# Nanobody substitutions against the arsenical resistance operon repressor

Target sequence: MITPPEVFKSLADETRVRATLLIADQGELCVCELMCALDDSQPKISRHLAQLRSSGLLLDRRQGQWVYYRLNPQLPGWVREILQVTAKANAAWLKDNAARLQNMDGRPVREAACC

Starting nanobody: EVQLLESGGGEVQPGGSLRLSCAASGFAIGLRPMSWYRQAPGKQREWVSTITFLGVINYAESVKGRFTISRDNAKNTLYLQMSSLRAEDTAVYYCAAGRDPFYTGDLSDEEDYPYWGQGTLVTVKP

The site on the repressor was mostly helical, comprising the stretch around Asp25 and Gln26 and residues between Arg80 and Arg107. The nanobody's CDR2 loop lay against target Asp25, Gln26 and residues from Ala87 to Gln102, while CDR3 reached target Ala24, Gln26, Leu83, Gln84 and Ala87.

All structures and outcomes here were computed, and none was measured. Numbering is sequential along each chain and follows no antibody scheme.

## 1. Thr104 to Met

Changing Thr104 to Met in CDR3 was predicted to be tolerated, and the starting design remained the running best. Threonine had no steady contact, whereas the longer methionine reached target Leu71 and Arg80. This extra packing brought no evident benefit.

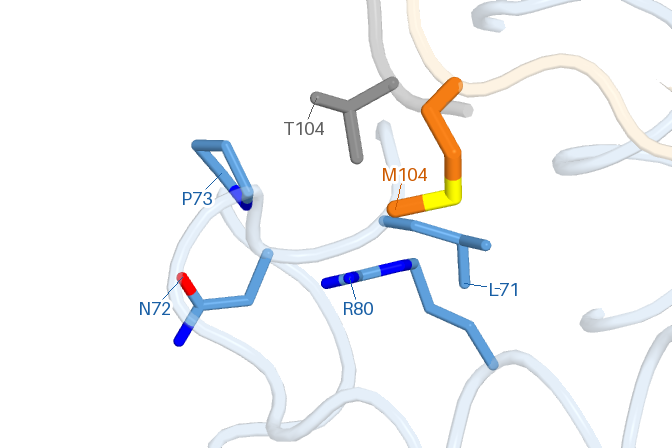
Thr104 to Met, with the old side chain gray, the new one orange, and target Leu71, Asn72, Pro73 and Arg80 blue. These views use one predicted model apiece and draw its polar contacts as dashes; the discussion ignores those that don't recur across predictions.

## 2. Thr52 to Asn

Thr52 to Asn in CDR2 was a predicted loss. Threonine had hydrogen-bonded to target Asp25 and rested against it. Asparagine bonded to that residue's backbone instead, and binder Leu107 lost contact with target Gln26. The longer amide probably fitted this space less well.

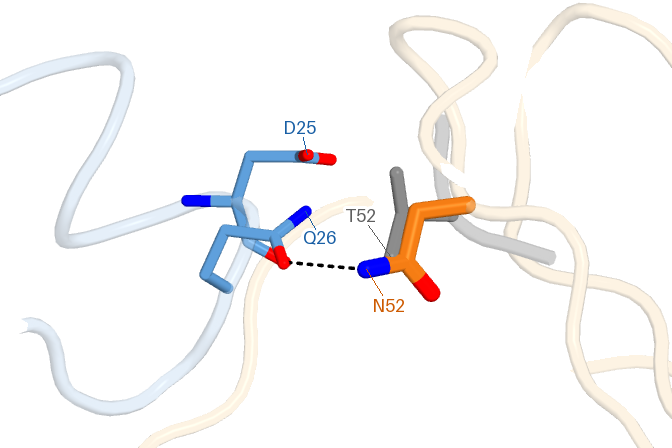
Thr52 to Asn, beside target Asp25 and Gln26.

## 3. Thr52 to Ser

Thr52 to Ser was predicted to be advantageous and became the running best. Serine gave up the packing against target Asp25 but hydrogen-bonded to both Asp25 and Gln26. Binder Asn58 and Tyr103 also gained contact with target Gln26. Removing the methyl group may have let the hydroxyl settle between its polar partners.

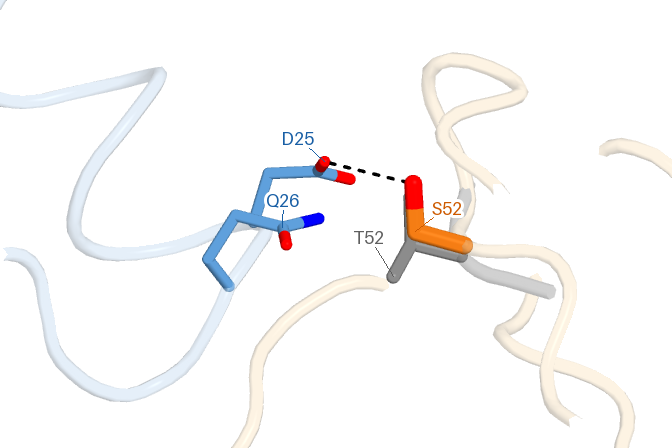
Thr52 to Ser, beside target Asp25 and Gln26.

## 4. Leu54 to Asn

In CDR2, Leu54 to Asn brought a large predicted loss. Leucine had lain against target Asp25, Ala91 and Leu94, with its backbone bonded to Asp25. The variant could not be placed reliably, so its contacts were unknown. Asparagine is similar in size but polar, which suggests that this patch needed a hydrophobic partner.

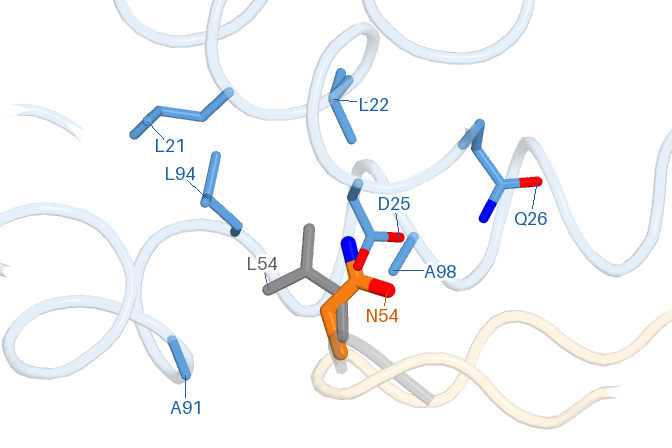
Leu54 to Asn, laid onto the earlier design's pose, among target residues including Asp25, Ala91 and Leu94.

## 5. Ser52 to Ile and Ile57 to Val

Together, Ser52 to Ile and Ile57 to Val in CDR2 were predicted to be severely damaging. Serine had bonded to target Asp25 and Gln26, and the Ile57 backbone to target Gln102, but the variant yielded no trustworthy complex. Trading a small hydroxyl for a bulky hydrocarbon at 52 was a plausible cause, although neither substitution was tested alone.

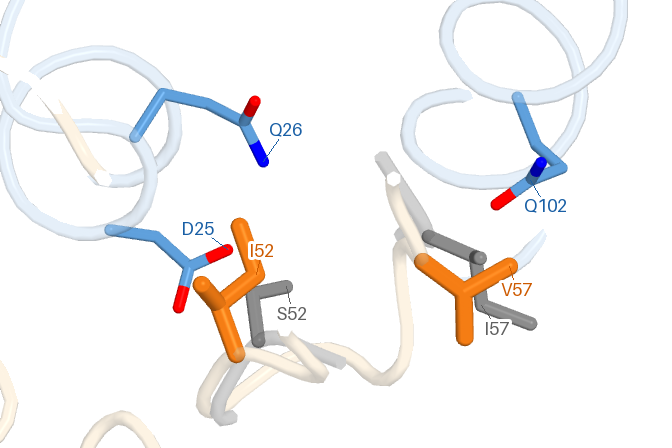
Ser52 to Ile and Ile57 to Val, with target Asp25, Gln26 and Gln102.

## 6. Ile57 to Thr and Asp112 to Asn

Ile57 to Thr, paired with Asp112 to Asn in CDR3, gave a predicted gain, and both were carried forward. Threonine kept the backbone hydrogen bond to target Gln102 and also bonded to it through its hydroxyl, while binder Phe102 gained contact with target Asp25. Position 112 had no steady contact before or after. The new bond offered the simpler explanation, but removing a negative charge could also have contributed.

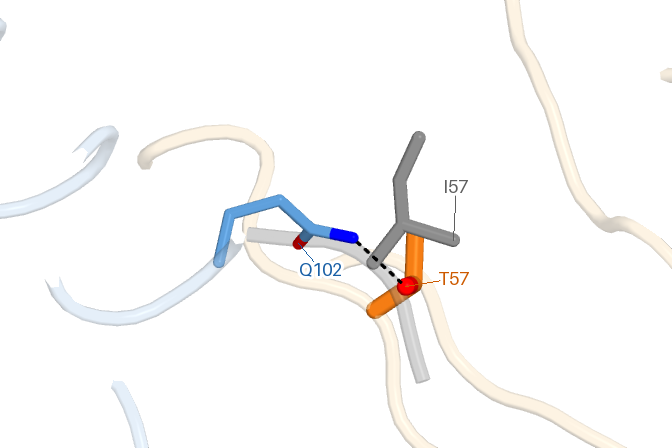
Ile57 to Thr, beside target Gln102.

## 7. Leu54 to Phe and Val56 to Glu

Combining Leu54 to Phe with Val56 to Glu in CDR2 produced a large predicted loss. Leucine had covered target Ala91 and Leu94, and valine target Gln26, Ala98 and Leu101. The variant's placement was too uncertain to interpret. A bulky ring, a charge or both may have disrupted this largely nonpolar contact.

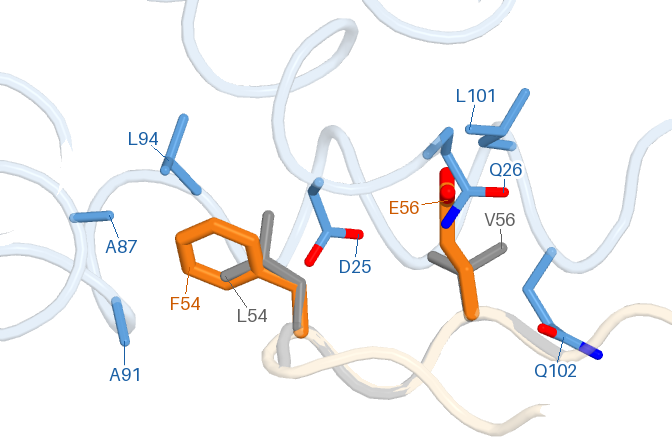
Leu54 to Phe and Val56 to Glu, laid onto the earlier design's pose, near target Gln26, Ala91, Leu94 and Leu101.

## 8. Phe53 to Met

Phe53 to Met in CDR2 was predicted to be damaging. Methionine preserved the backbone bond to target Asp25 and the packing against Ala87 and Lys88, but missed Ala91. Binder Asp100 also parted from target Gln84. A flexible chain apparently covered this helix less well than a flat ring.

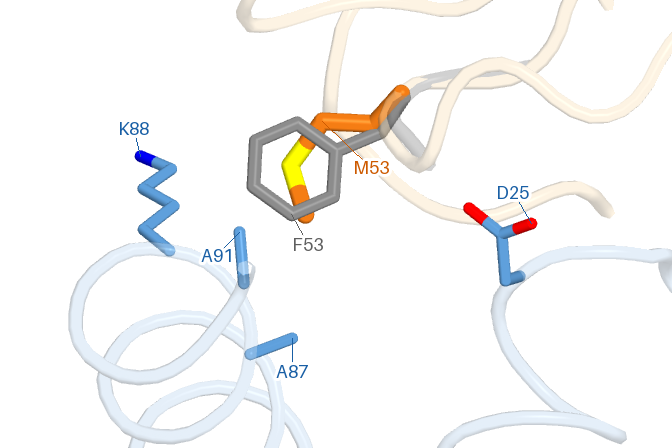
Phe53 to Met, with target Asp25, Ala87, Lys88 and Ala91.

## 9. Phe53 to Lys

Phe53 to Lys led to a large predicted loss. The backbone bond to target Asp25 survived, but the residue no longer lay against target Ala87, Lys88 or Ala91, and CDR3 contacts rearranged. A positive charge probably suited neither the alanines nor the target's own lysine.

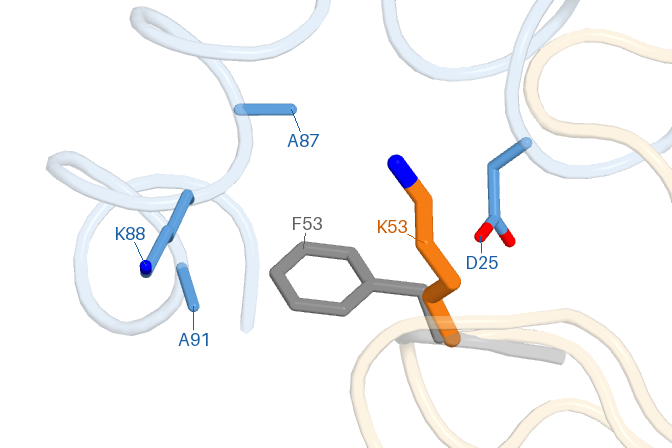
Phe53 to Lys, with target Asp25, Ala87, Lys88 and Ala91.

## 10. Asn58 to Tyr

The CDR2 substitution Asn58 to Tyr was predicted to be strongly damaging. Tyrosine kept a hydrogen bond to target Gln26, bonded to target Arg107 and lay against both. However, binder Ser52 lost its bond to target Gln26, binder Val56 left target Leu101, and binder Phe102 left target Asp25. The ring seemed to make its contacts at the expense of the surrounding fit.

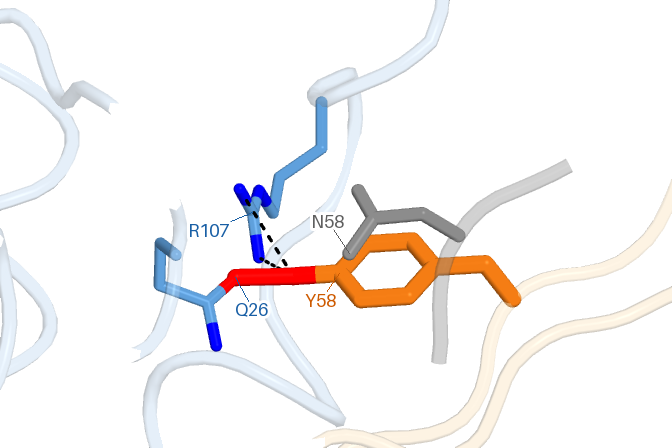
Asn58 to Tyr, beside target Gln26 and Arg107.

## 11. Ser52 to Pro and Phe53 to Tyr

Ser52 to Pro with Phe53 to Tyr was a large predicted loss. Proline, lacking a hydroxyl, touched target Asp25 without making serine's hydrogen bonds. Tyrosine retained the backbone bond and contact with target Lys88, but lost Ala87 and Ala91. Either change could have accounted for the result.

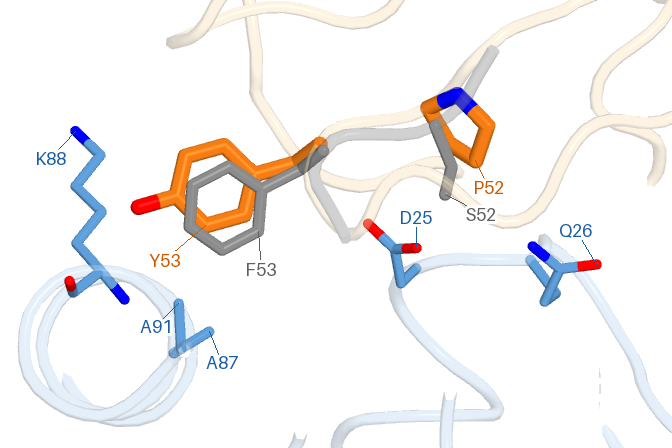
Ser52 to Pro and Phe53 to Tyr, with target Asp25, Gln26, Ala87, Lys88 and Ala91.

## 12. Tyr103 to Pro

Tyr103 to Pro in CDR3 was a predicted gain and joined the running best. Tyrosine had rested against target Asp25, Gln26 and Gly27. Proline instead formed a backbone hydrogen bond to target Arg80, and binder Leu107 came against target Gln26. Proline's restricted backbone may have held the loop in a favorable shape.

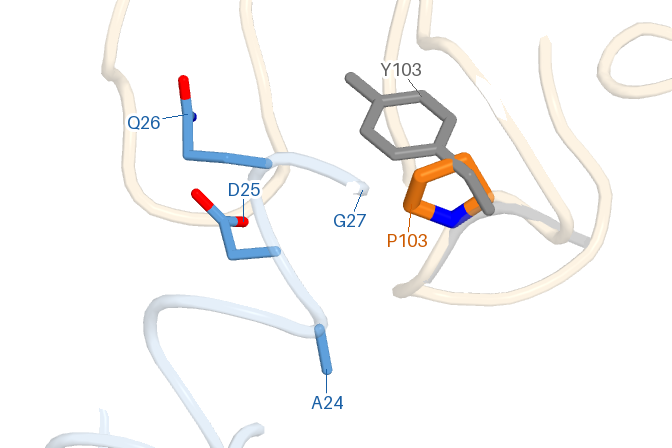
Tyr103 to Pro, with target Ala24, Asp25, Gln26 and Gly27.

## 13. Val56 to Leu and Pro101 to Glu

This step, Val56 to Leu plus Pro101 to Glu in CDR3, was predicted to be damaging. Leucine kept valine's partners and added target Gln102. Proline had fitted against target Gln84 and Lys88, whereas glutamate only grazed Gln84, and binder Phe102 lost target Leu21. The contacts pointed toward position 101, but the pairing left that unproven.

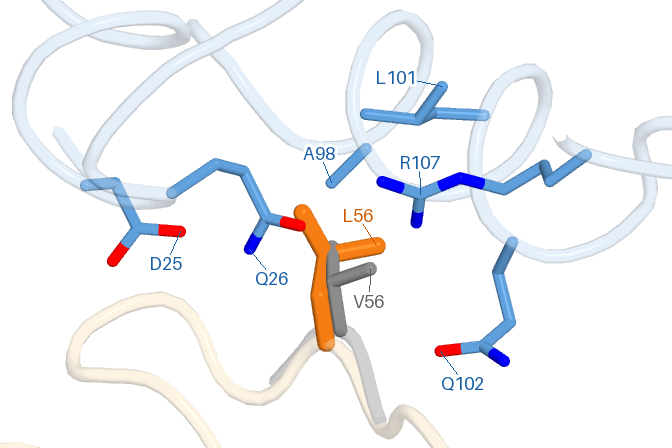
Val56 to Leu, near target Gln26, Ala98, Leu101 and Gln102.

## 14. Phe53 to Glu and Pro103 to Asn

Phe53 to Glu and Pro103 to Asn together caused a large predicted loss. Glutamate kept the backbone bond to target Asp25 but exchanged target Ala87, Lys88 and Ala91 for Gln84. Asparagine lost the bond to target Arg80 and merely brushed Ala24 and Gly27. The lost helix packing echoed step 9, though both substitutions may have mattered.

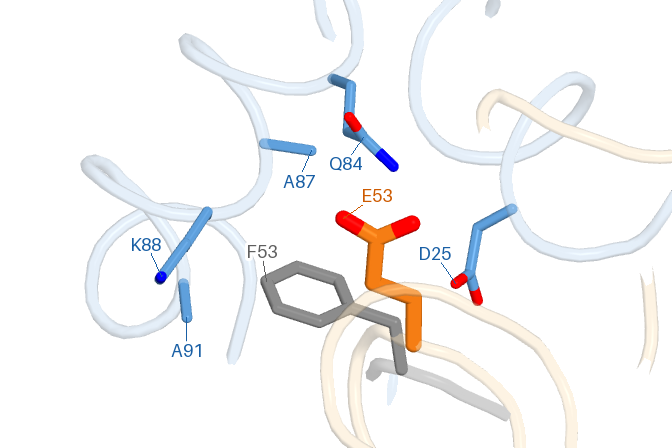
Phe53 to Glu, with target Asp25, Gln84, Ala87, Lys88 and Ala91.

## 15. Val56 to Thr and Gly105 to Leu

Val56 to Thr, with Gly105 to Leu in CDR3, was predicted to be highly damaging. Threonine made only glancing contacts where valine had packed, and position 105 stayed at the fringe of the interface. Binder Ser52 lost its bond to target Gln26, and binder Thr57 its backbone bond to target Gln102. Polarity at 56 or reduced flexibility at 105 could have been responsible.

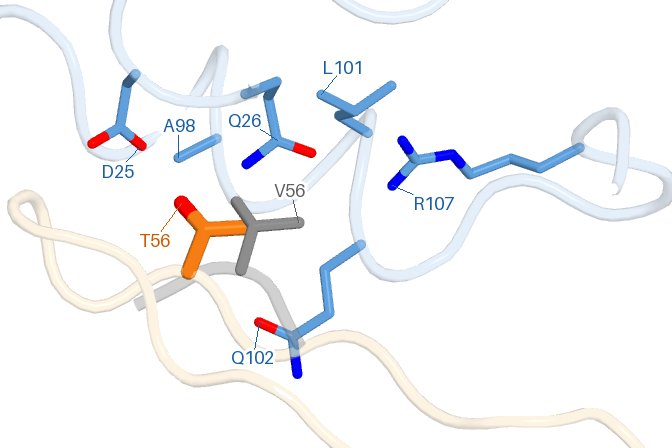
Val56 to Thr, near target Gln26, Ala98, Leu101 and Gln102.

## 16. Val56 to Glu

On its own, Val56 to Glu gave a large predicted loss. Glutamate kept valine's partners and hydrogen-bonded to the backbone of target Gln102. Yet bonds from binder Ser52 to target Gln26 and from binder Asn58 to target Arg107 disappeared. Placing a charge against target Ala98 and Leu101 probably cost more than the new bond returned. This substitution could also have explained step 7, leaving phenylalanine at 54 unresolved.

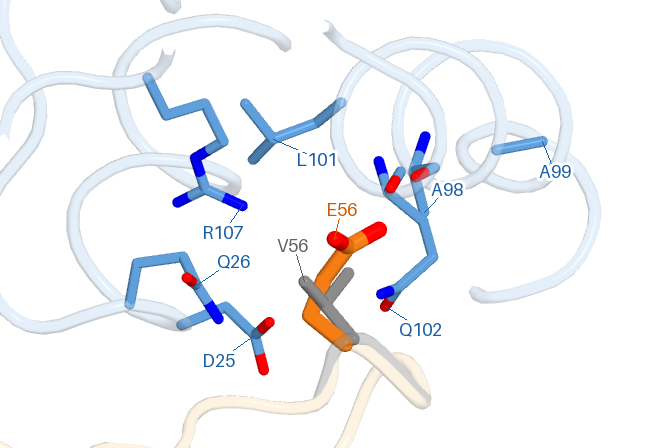
Val56 to Glu, near target Gln26, Ala98, Leu101, Gln102 and Arg107.

## The overall best and what the target favored

The best design came from step 12 and carried Thr52 to Ser, Ile57 to Thr, Tyr103 to Pro and Asp112 to Asn. It was a large predicted gain over the start, with a confidently modelled interface.

Final nanobody: EVQLLESGGGEVQPGGSLRLSCAASGFAIGLRPMSWYRQAPGKQREWVSTISFLGVTNYAESVKGRFTISRDNAKNTLYLQMSSLRAEDTAVYYCAAGRDPFPTGDLSDEENYPYWGQGTLVTVKP

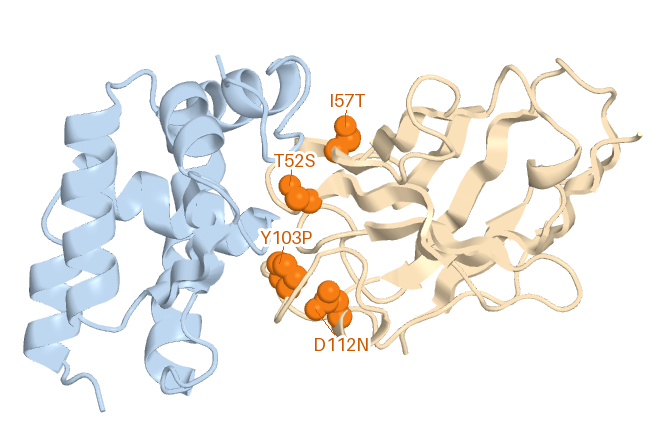
The whole final complex, with the target pale blue, the binder pale orange and side chains that differ from the start as orange spheres.

The predictions favored a CDR2 that combined compact polar residues with hydrophobic ones. Binder Ser52 bonded to target Asp25 and Gln26, binder Thr57 to target Gln102, and binder Asn58 to target Gln26 and Arg107. For packing, the preferred residues were phenylalanine at 53 over target Ala87, Lys88 and Ala91, leucine at 54 against target Ala91 and Leu94, and valine at 56 against target Ala98 and Leu101.

In CDR3, the predictions favored proline at 103, its backbone bonded to target Arg80, and less certainly proline at 101. Binder Phe102 spanned the target helices bearing Leu21 and Leu83, but was never varied.

They disfavored larger residues at 52 and 58, charge at 53 or 56, and a polar residue at 54. Added contacts did not reliably help, particularly when the hydrogen bond from binder Ser52 to target Gln26 was lost along the way.